Interviewer: The target is an ester cyclase from Chloroflexota: MSESMTRFMTDLLEAWNTHDVERVVTFYAPEYEGVDVAQASPQYGPQGIRQMVTWYWRAFPDLHFSGDEIIVDGNRVVLIWTAHGTHQGVLMKIPPTGRPVNVRGVSRLTMKGGKIANALYIWDVAGLLRAIGLLPELVA

The starting antibody Fv is: VH: QITLKESGPTLVKPTQTLTLTCTVSGFSLTSYVVHWIRQPPGKALEWLGVITPRGSKTYNAAFMSRLTITKDNSKNQVVLTMNNMDPVDTATYYCARFSIEERAFAYWGQGTLVTVSS VL: DIQMTQSPSSLSASVGDRVTITCKASQDISEFVAWYQQKPGKAPKLLIYDADDRATGVPDRFSGSGYGTDFTFTISSLQPEDIATYFCQQRFSFPFTFGQGTKLEIK

Predicted starting complex, target first:
Amino acid sequence: MSESMTRFMTDLLEAWNTHDVERVVTFYAPEYEGVDVAQASPQYGPQGIRQMVTWYWRAFPDLHFSGDEIIVDGNRVVLIWTAHGTHQGVLMKIPPTGRPVNVRGVSRLTMKGGKIANALYIWDVAGLLRAIGLLPELVA
Amino acid sequence: QITLKESGPTLVKPTQTLTLTCTVSGFSLTSYVVHWIRQPPGKALEWLGVITPRGSKTYNAAFMSRLTITKDNSKNQVVLTMNNMDPVDTATYYCARFSIEERAFAYWGQGTLVTVSS
Amino acid sequence: DIQMTQSPSSLSASVGDRVTITCKASQDISEFVAWYQQKPGKAPKLLIYDADDRATGVPDRFSGSGYGTDFTFTISSLQPEDIATYFCQQRFSFPFTFGQGTKLEIK
């Protein structure tokens, strides 16, 4: 079970890193509901995923995820990831700044029928805002 | 008061390298990105590129092969270098900065006209 | 690259007239357009950002509207000091691109 789940998560990250939205949506159930702490509303179904990835890929055309850790507990999977990219498109009304970003995040996924049925994405939004110049650096 | 000012040669011969300096005051190059934009006579503005506080650069692909942007934070200077100049590169060259609140180019230098001819 | 196509290329109007300039983006850019005024020999001046927000100190006669691909810039009552070239700019993605401009003259 954890070996097959690890392969599933590896394939998911590879799909995300291809920037092929049609491949990414195949990992998500029709009844999918996802919450991204940076967005005001949940994403629903494959169309919700399509909207979310398009939003981030427009802002960061070179967006790349590395998988740092995978934790499996039954039908729940937690992925700790690192994302990097260059701010080359609008993000939340912020025009492209050309600044590089490197942030960490956590995805908790709930599996059903071999597909992702629910997700919670918690990630370093403040770190991203700081990287693109909207917040000061924190120093000791 | 935020200011930007372009300086450098006003006449360049074809094939020569153009070097322009943008001197800024009223803000720190360690905190704000600076853009270079040019305007050929009677034509639309063309965005050339940007340099970030940490020195990362993004260039317009149309100019990427001959464009370099550098800076010296201690001198408040951003430097544009463009190789292999051609008469079509005749333009007024501006440096500019975004306003955080308005998220658009609110601060422009006066511009410097560079003419490329033999 | 996102193309910004502006019309008309020139316009002649009388003091007090309502002036309208349009800008069309080659793809959906939401509200992420700005409008600038440029007088001869001068740097551009920001008038409108995010399609419909006036920049600091810009008179109420200047306004903008639009979303997606079609954007409009309006001067509600033309004044003599409004003689200039006006152009749009998308700030949706790099490379930033600009409309070719509309030269406004007083009759």

Designer: All structures and binding changes here are predicted by computer, with none measured at the bench.

Interviewer: Numbering each chain sequentially, with H: for heavy, L: for light and no prefix for the target, what does L:S30E+L:F92L do?

Designer: Predicted binding is stronger, and this variant becomes the current lead. L:Ser30 has no consistent partner, whereas L:Glu30 forms a salt bridge with Arg58. L:Leu92 behaves like the phenylalanine, resting against Arg58 and Val90 and keeping the backbone hydrogen bond to Val90. The new charge pair is the likely benefit, but neither mutation is tested alone.

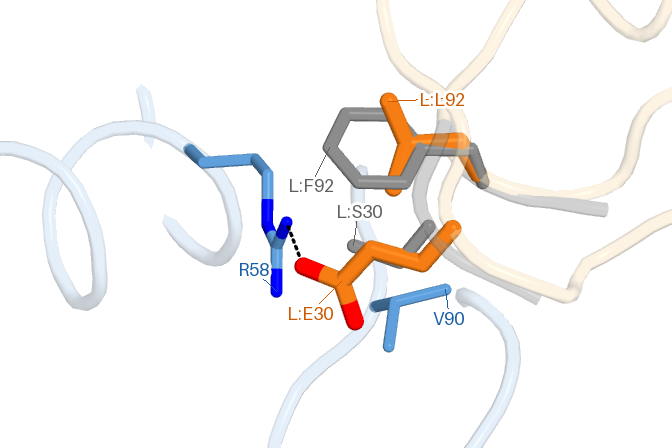
L:S30E+L:F92L is shown near Arg58 and Val90, with old side chains gray, new ones orange and target residues blue. Throughout, dashed lines are the polar contacts of just the one model drawn; the text follows the consensus of the predictions, so the two can differ.

Interviewer: With both carried forward, what about L:F32V?

Designer: Predicted affinity falls sharply. L:Phe32 lies against Val90 and Lys93, and with valine the complex cannot be modelled reliably. A broad ring suits both Val90 and the hydrocarbon stem of a lysine, and valine is probably too short to cover them.

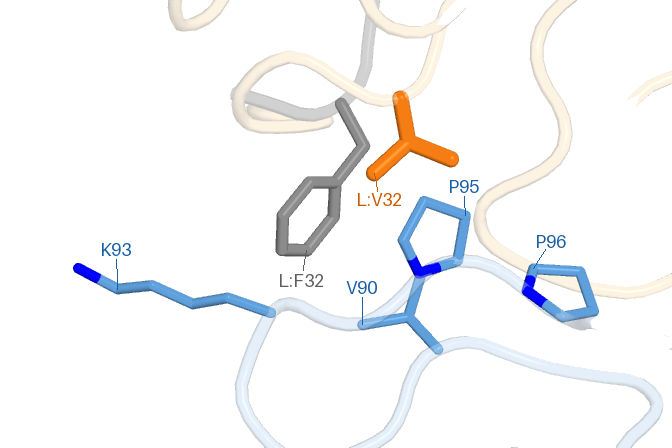
L:F32V is shown with the target's Val90, Lys93, Pro95 and Pro96.

Interviewer: How does H:V50I fare?

Designer: It is disfavored by the calculation. H:Val50, in CDR-H2, only grazes Thr97, and isoleucine grazes Thr97 and Gly98. Such faint contacts don't explain the loss.

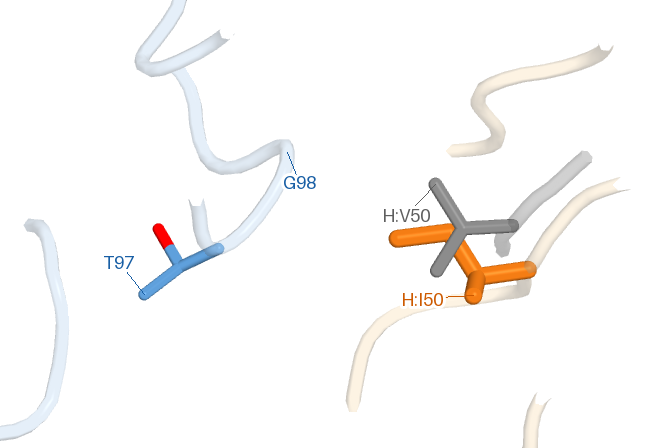
H:V50I appears beside the target's Thr97 and Gly98.

Interviewer: And H:T52V, in the same loop?

Designer: That variant is expected to be a much weaker binder. H:Thr52 sits against Gly98 and Arg99, while the valine variant has no dependable placement. The side chains are similar in size, so I infer that threonine's polar hydroxyl suits this spot better than a methyl.

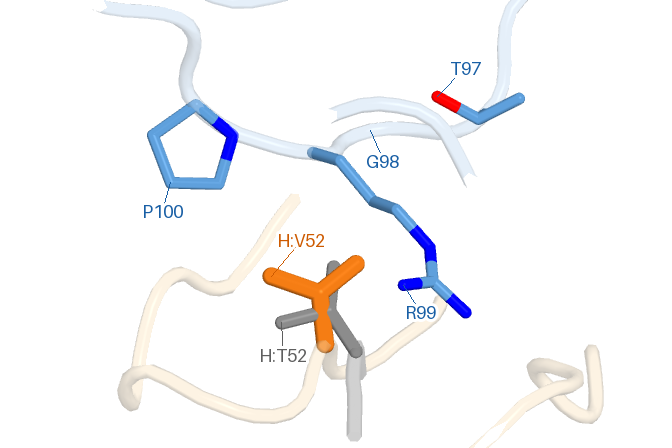
H:T52V is drawn with the target's Thr97, Gly98, Arg99 and Pro100.

Interviewer: What happens with L:L92H?

Designer: Predicted binding is weaker, so leucine stays. Histidine keeps this CDR-L3 position's contacts with Arg58 and Val90, including the backbone hydrogen bond, so no lost contact accounts for the result. A more polar ring may simply be a poorer neighbor for Val90.

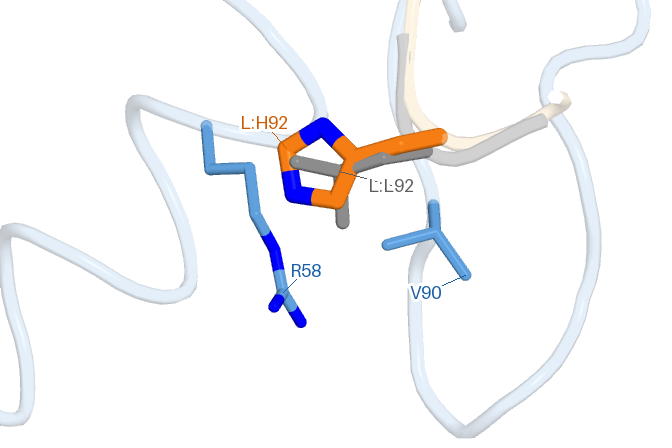
L:L92H is shown next to the target's Arg58 and Val90.

Interviewer: Further along that loop, what about L:F94I?

Designer: The calculation strongly disfavors it. L:Phe94 spreads across Gln88, Pro96, Thr97 and Gly98, and its backbone hydrogen-bonds to that of Gln88. With isoleucine, no convincing binding arrangement emerges. Being hydrophobic is apparently not enough, and the ring's flat shape may matter.

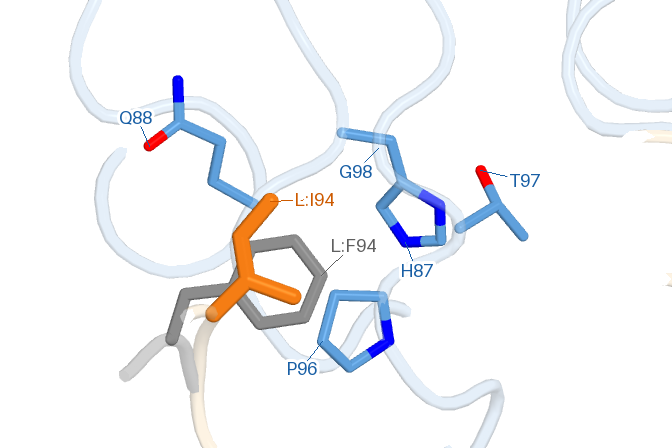
L:F94I appears among the target's His87, Gln88, Pro96, Thr97 and Gly98.

Interviewer: What does H:S56W do?

Designer: Predicted affinity falls. In the current lead, H:Ser56 of CDR-H2 just brushes Gly98 and Pro100. Tryptophan may be too bulky there, though the variant's position on the target is too uncertain to show a clash.

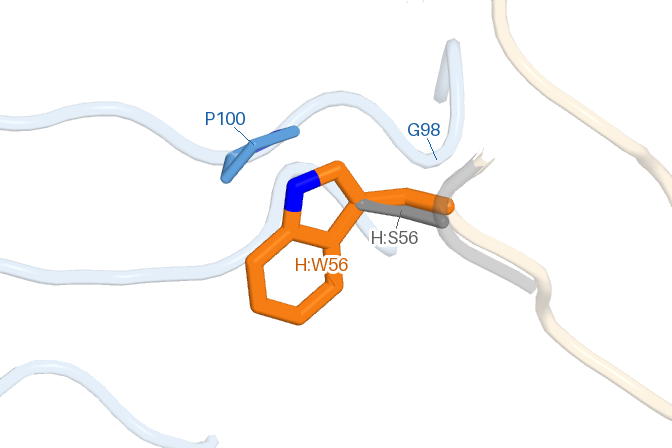
H:S56W is drawn beside the target's Gly98 and Pro100.

Interviewer: And H:V33L, in CDR-H1?

Designer: Predicted binding is far weaker. H:Val33 makes only glancing contact with Thr97 and Arg99, yet leucine leaves no reliable complex. Those contacts don't explain so large an effect. Perhaps the compact valine helps support the surrounding loops.

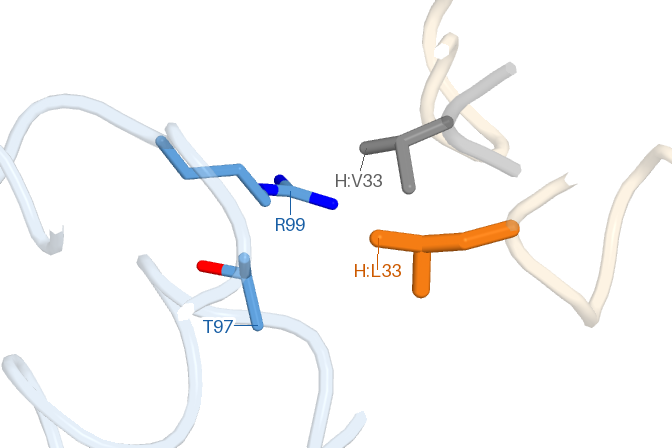
H:V33L is shown with the target's Thr97 and Arg99.

Interviewer: How about H:P53D?

Designer: Predicted affinity rises, and the mutation joins L:S30E+L:F92L in the current lead. H:Pro53, in CDR-H2, merely rests against Arg99, whereas aspartate forms a salt bridge with it. Giving that positive side chain a negative partner plausibly accounts for the gain.

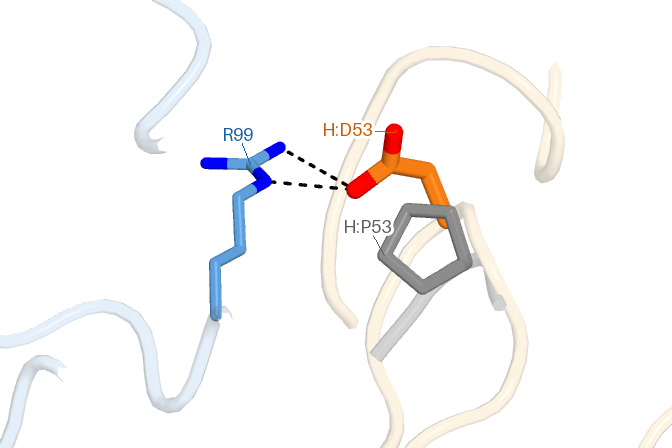
H:P53D appears next to the target's Arg99.

Interviewer: From there, what does H:S56A+L:F94N give?

Designer: We expect a much weaker binder. The current lead has H:Ser56 skimming Gly98 and Pro100, and L:Phe94 covering Gln88 and Pro96 through Gly98. The variant cannot be placed with confidence. Given the isoleucine result, I suspect the missing ring, but the alanine's share can't be separated out.

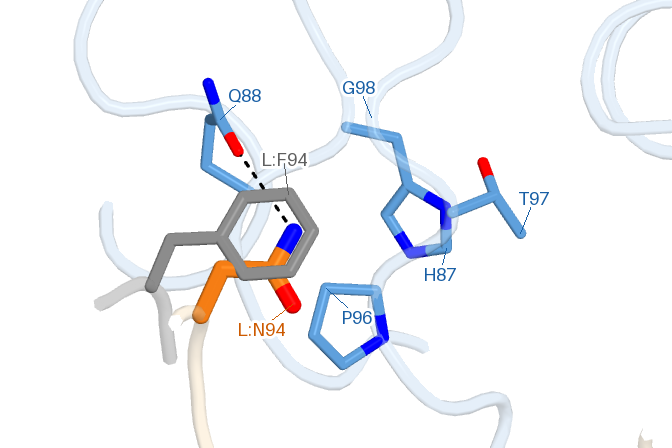
L:F94N is drawn with the target's His87, Gln88, Pro96, Thr97 and Gly98.

Interviewer: Back in CDR-L1, what about L:F32L?

Designer: It is heavily disfavored by the calculation. Phenylalanine's packing against Val90 and Lys93 gives way to an uncertain complex. Leucine is longer than valine and still doesn't substitute, which suggests the position needs the breadth of an aromatic ring.

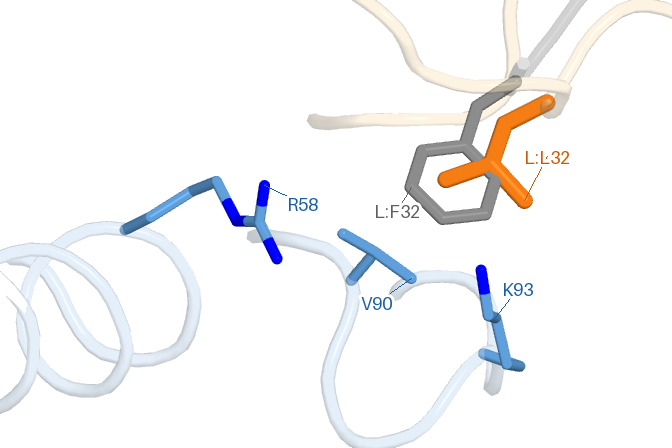
L:F32L is shown near the target's Arg58, Val90 and Lys93.

Interviewer: What does H:T52V do now that H:Asp53 is present?

Designer: Predicted binding is weaker, so threonine stays. This time valine keeps the contacts with Gly98 and Arg99, but the salt bridges from H:Asp53 to Arg99 and from H:Arg54 to Glu137 disappear. Threonine may help hold the loop so that its neighbors reach their partners, which would fit the loss in both backgrounds.

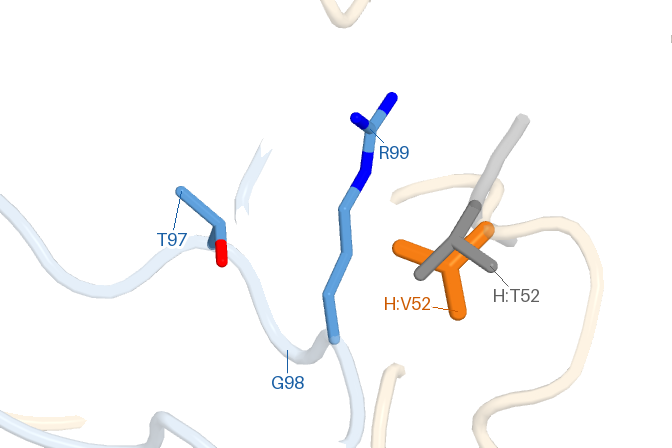
H:T52V appears with the target's Thr97, Gly98 and Arg99.

Interviewer: And H:D53L?

Designer: Predicted affinity drops steeply. Leucine cannot replace aspartate's salt bridge to Arg99, and no trustworthy arrangement is found. That supports the idea that charge matters here, although leucine's bulk could also contribute.

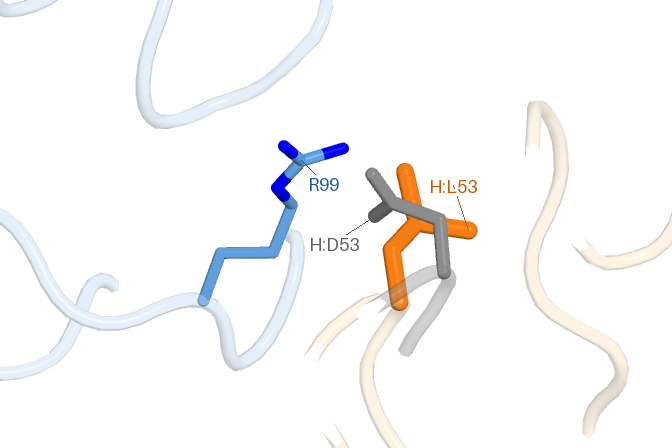
H:D53L is drawn beside the target's Arg99.

Interviewer: What comes of L:R91F?

Designer: Predicted binding is much stronger, making this the current lead. L:Arg91, in CDR-L3, hydrogen-bonds to the backbone of Lys93 and leans on Pro95. Phenylalanine gives up the bond but keeps Pro95, and aromatic rings generally pair well with proline. Meanwhile, H:Ile100 in CDR-H3 gains contacts with Ile94, Thr97 and Leu134. Part of the benefit may therefore be indirect, with the heavy-chain loop settling onto a largely hydrophobic patch.

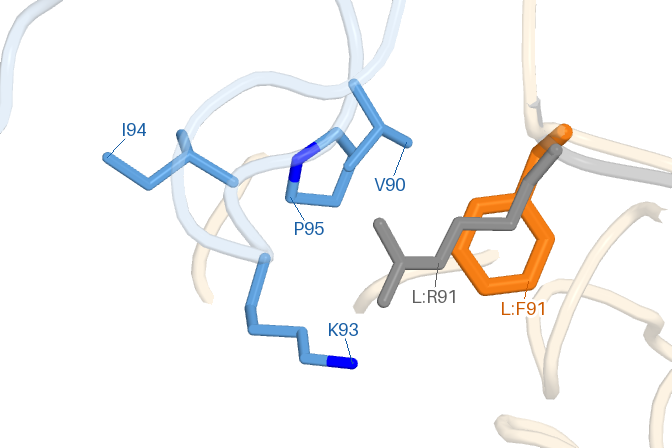
L:R91F is shown with the target's Val90, Lys93, Ile94 and Pro95.

Interviewer: On that background, how does L:F94T fare?

Designer: It is expected to be a far weaker binder. Where L:Phe94 spans Gln88, Pro96, Thr97 and Gly98, threonine leaves the binding geometry unresolved. Like isoleucine and asparagine, it probably offers too little flat surface.

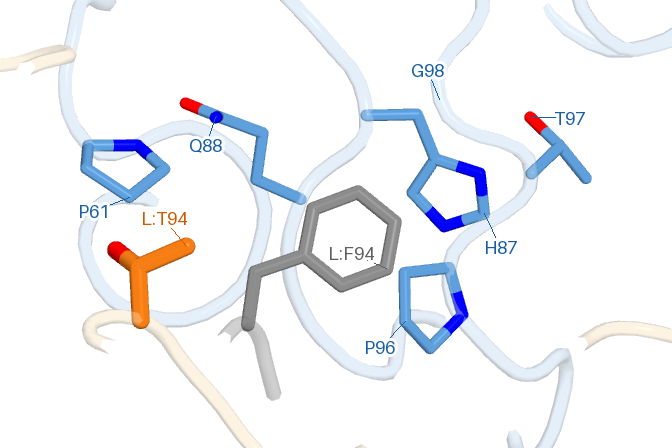
L:F94T appears among the target's Pro61, His87, Gln88, Pro96, Thr97 and Gly98.

Interviewer: What about L:L92R+L:F96Y?

Designer: Predicted affinity falls a long way, and the current lead stands. L:Arg92 keeps leucine's contacts and adds a hydrogen bond to the Val90 backbone, but brings positive charge close to Arg58. L:Tyr96 rests on Pro96 as phenylalanine does.

Elsewhere, the salt bridge from L:Glu30 to Arg58 is lost, H:Ser56 leaves Pro100, L:Phe94 leaves Gly98, and H:Arg54 approaches the similarly charged Arg99. New hydrogen bonds to Arg58 from L:Gln27 and the L:Asp28 backbone apparently don't compensate. Repulsion is a plausible cause, though the tyrosine may contribute too.

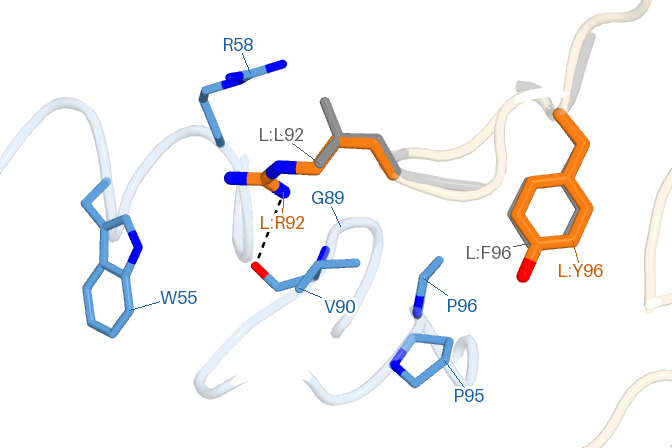
L:L92R+L:F96Y is drawn with the target's Trp55, Arg58, Gly89, Val90, Pro95 and Pro96.

Interviewer: Which design ranks highest overall?

Designer: The variant carrying H:P53D+L:S30E+L:R91F+L:F92L. It is predicted to bind far more strongly than the start, and its interface is modelled with confidence.

Its sequence is: VH: QITLKESGPTLVKPTQTLTLTCTVSGFSLTSYVVHWIRQPPGKALEWLGVITDRGSKTYNAAFMSRLTITKDNSKNQVVLTMNNMDPVDTATYYCARFSIEERAFAYWGQGTLVTVSS VL: DIQMTQSPSSLSASVGDRVTITCKASQDIEEFVAWYQQKPGKAPKLLIYDADDRATGVPDRFSGSGYGTDFTFTISSLQPEDIATYFCQQFLSFPFTFGQGTKLEIK

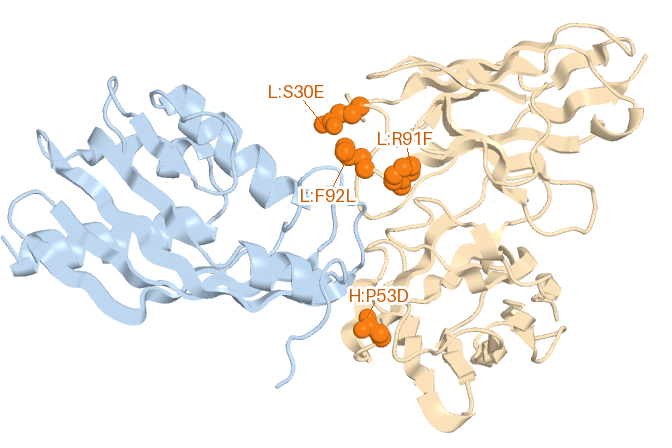
The whole final complex is shown with the target pale blue, the binder pale orange and side chains that differ from the start as orange spheres.

Interviewer: So what does this target want from a binder?

Designer: The predictions favor hydrophobic cover for the target loop from Gln88 to Thr97. That means phenylalanine rings at L:32 against Val90 and Lys93, at L:91 against Pro95, and at L:94 across Gln88 and Pro96 through Gly98, with nonpolar leucine at L:92. H:Phe98, H:Ile100 and L:Phe96 add to that cover, and H:Arg103 bonds to the Lys93 backbone, though none of these is varied alone.

Around that loop, they favor complementary charges: H:Asp53 for Arg99, L:Glu30 for Arg58 and Lys93, and the unchanged L:Glu31 and H:Arg54 for Lys93 and Glu137, respectively. H:52 does better as threonine than as valine.

The calculation disfavors smaller, nonaromatic side chains at L:32 or L:94, extra bulk at H:33, H:50 or H:56, leucine in place of the acid at H:53 and, less certainly, positive charge beside Arg58.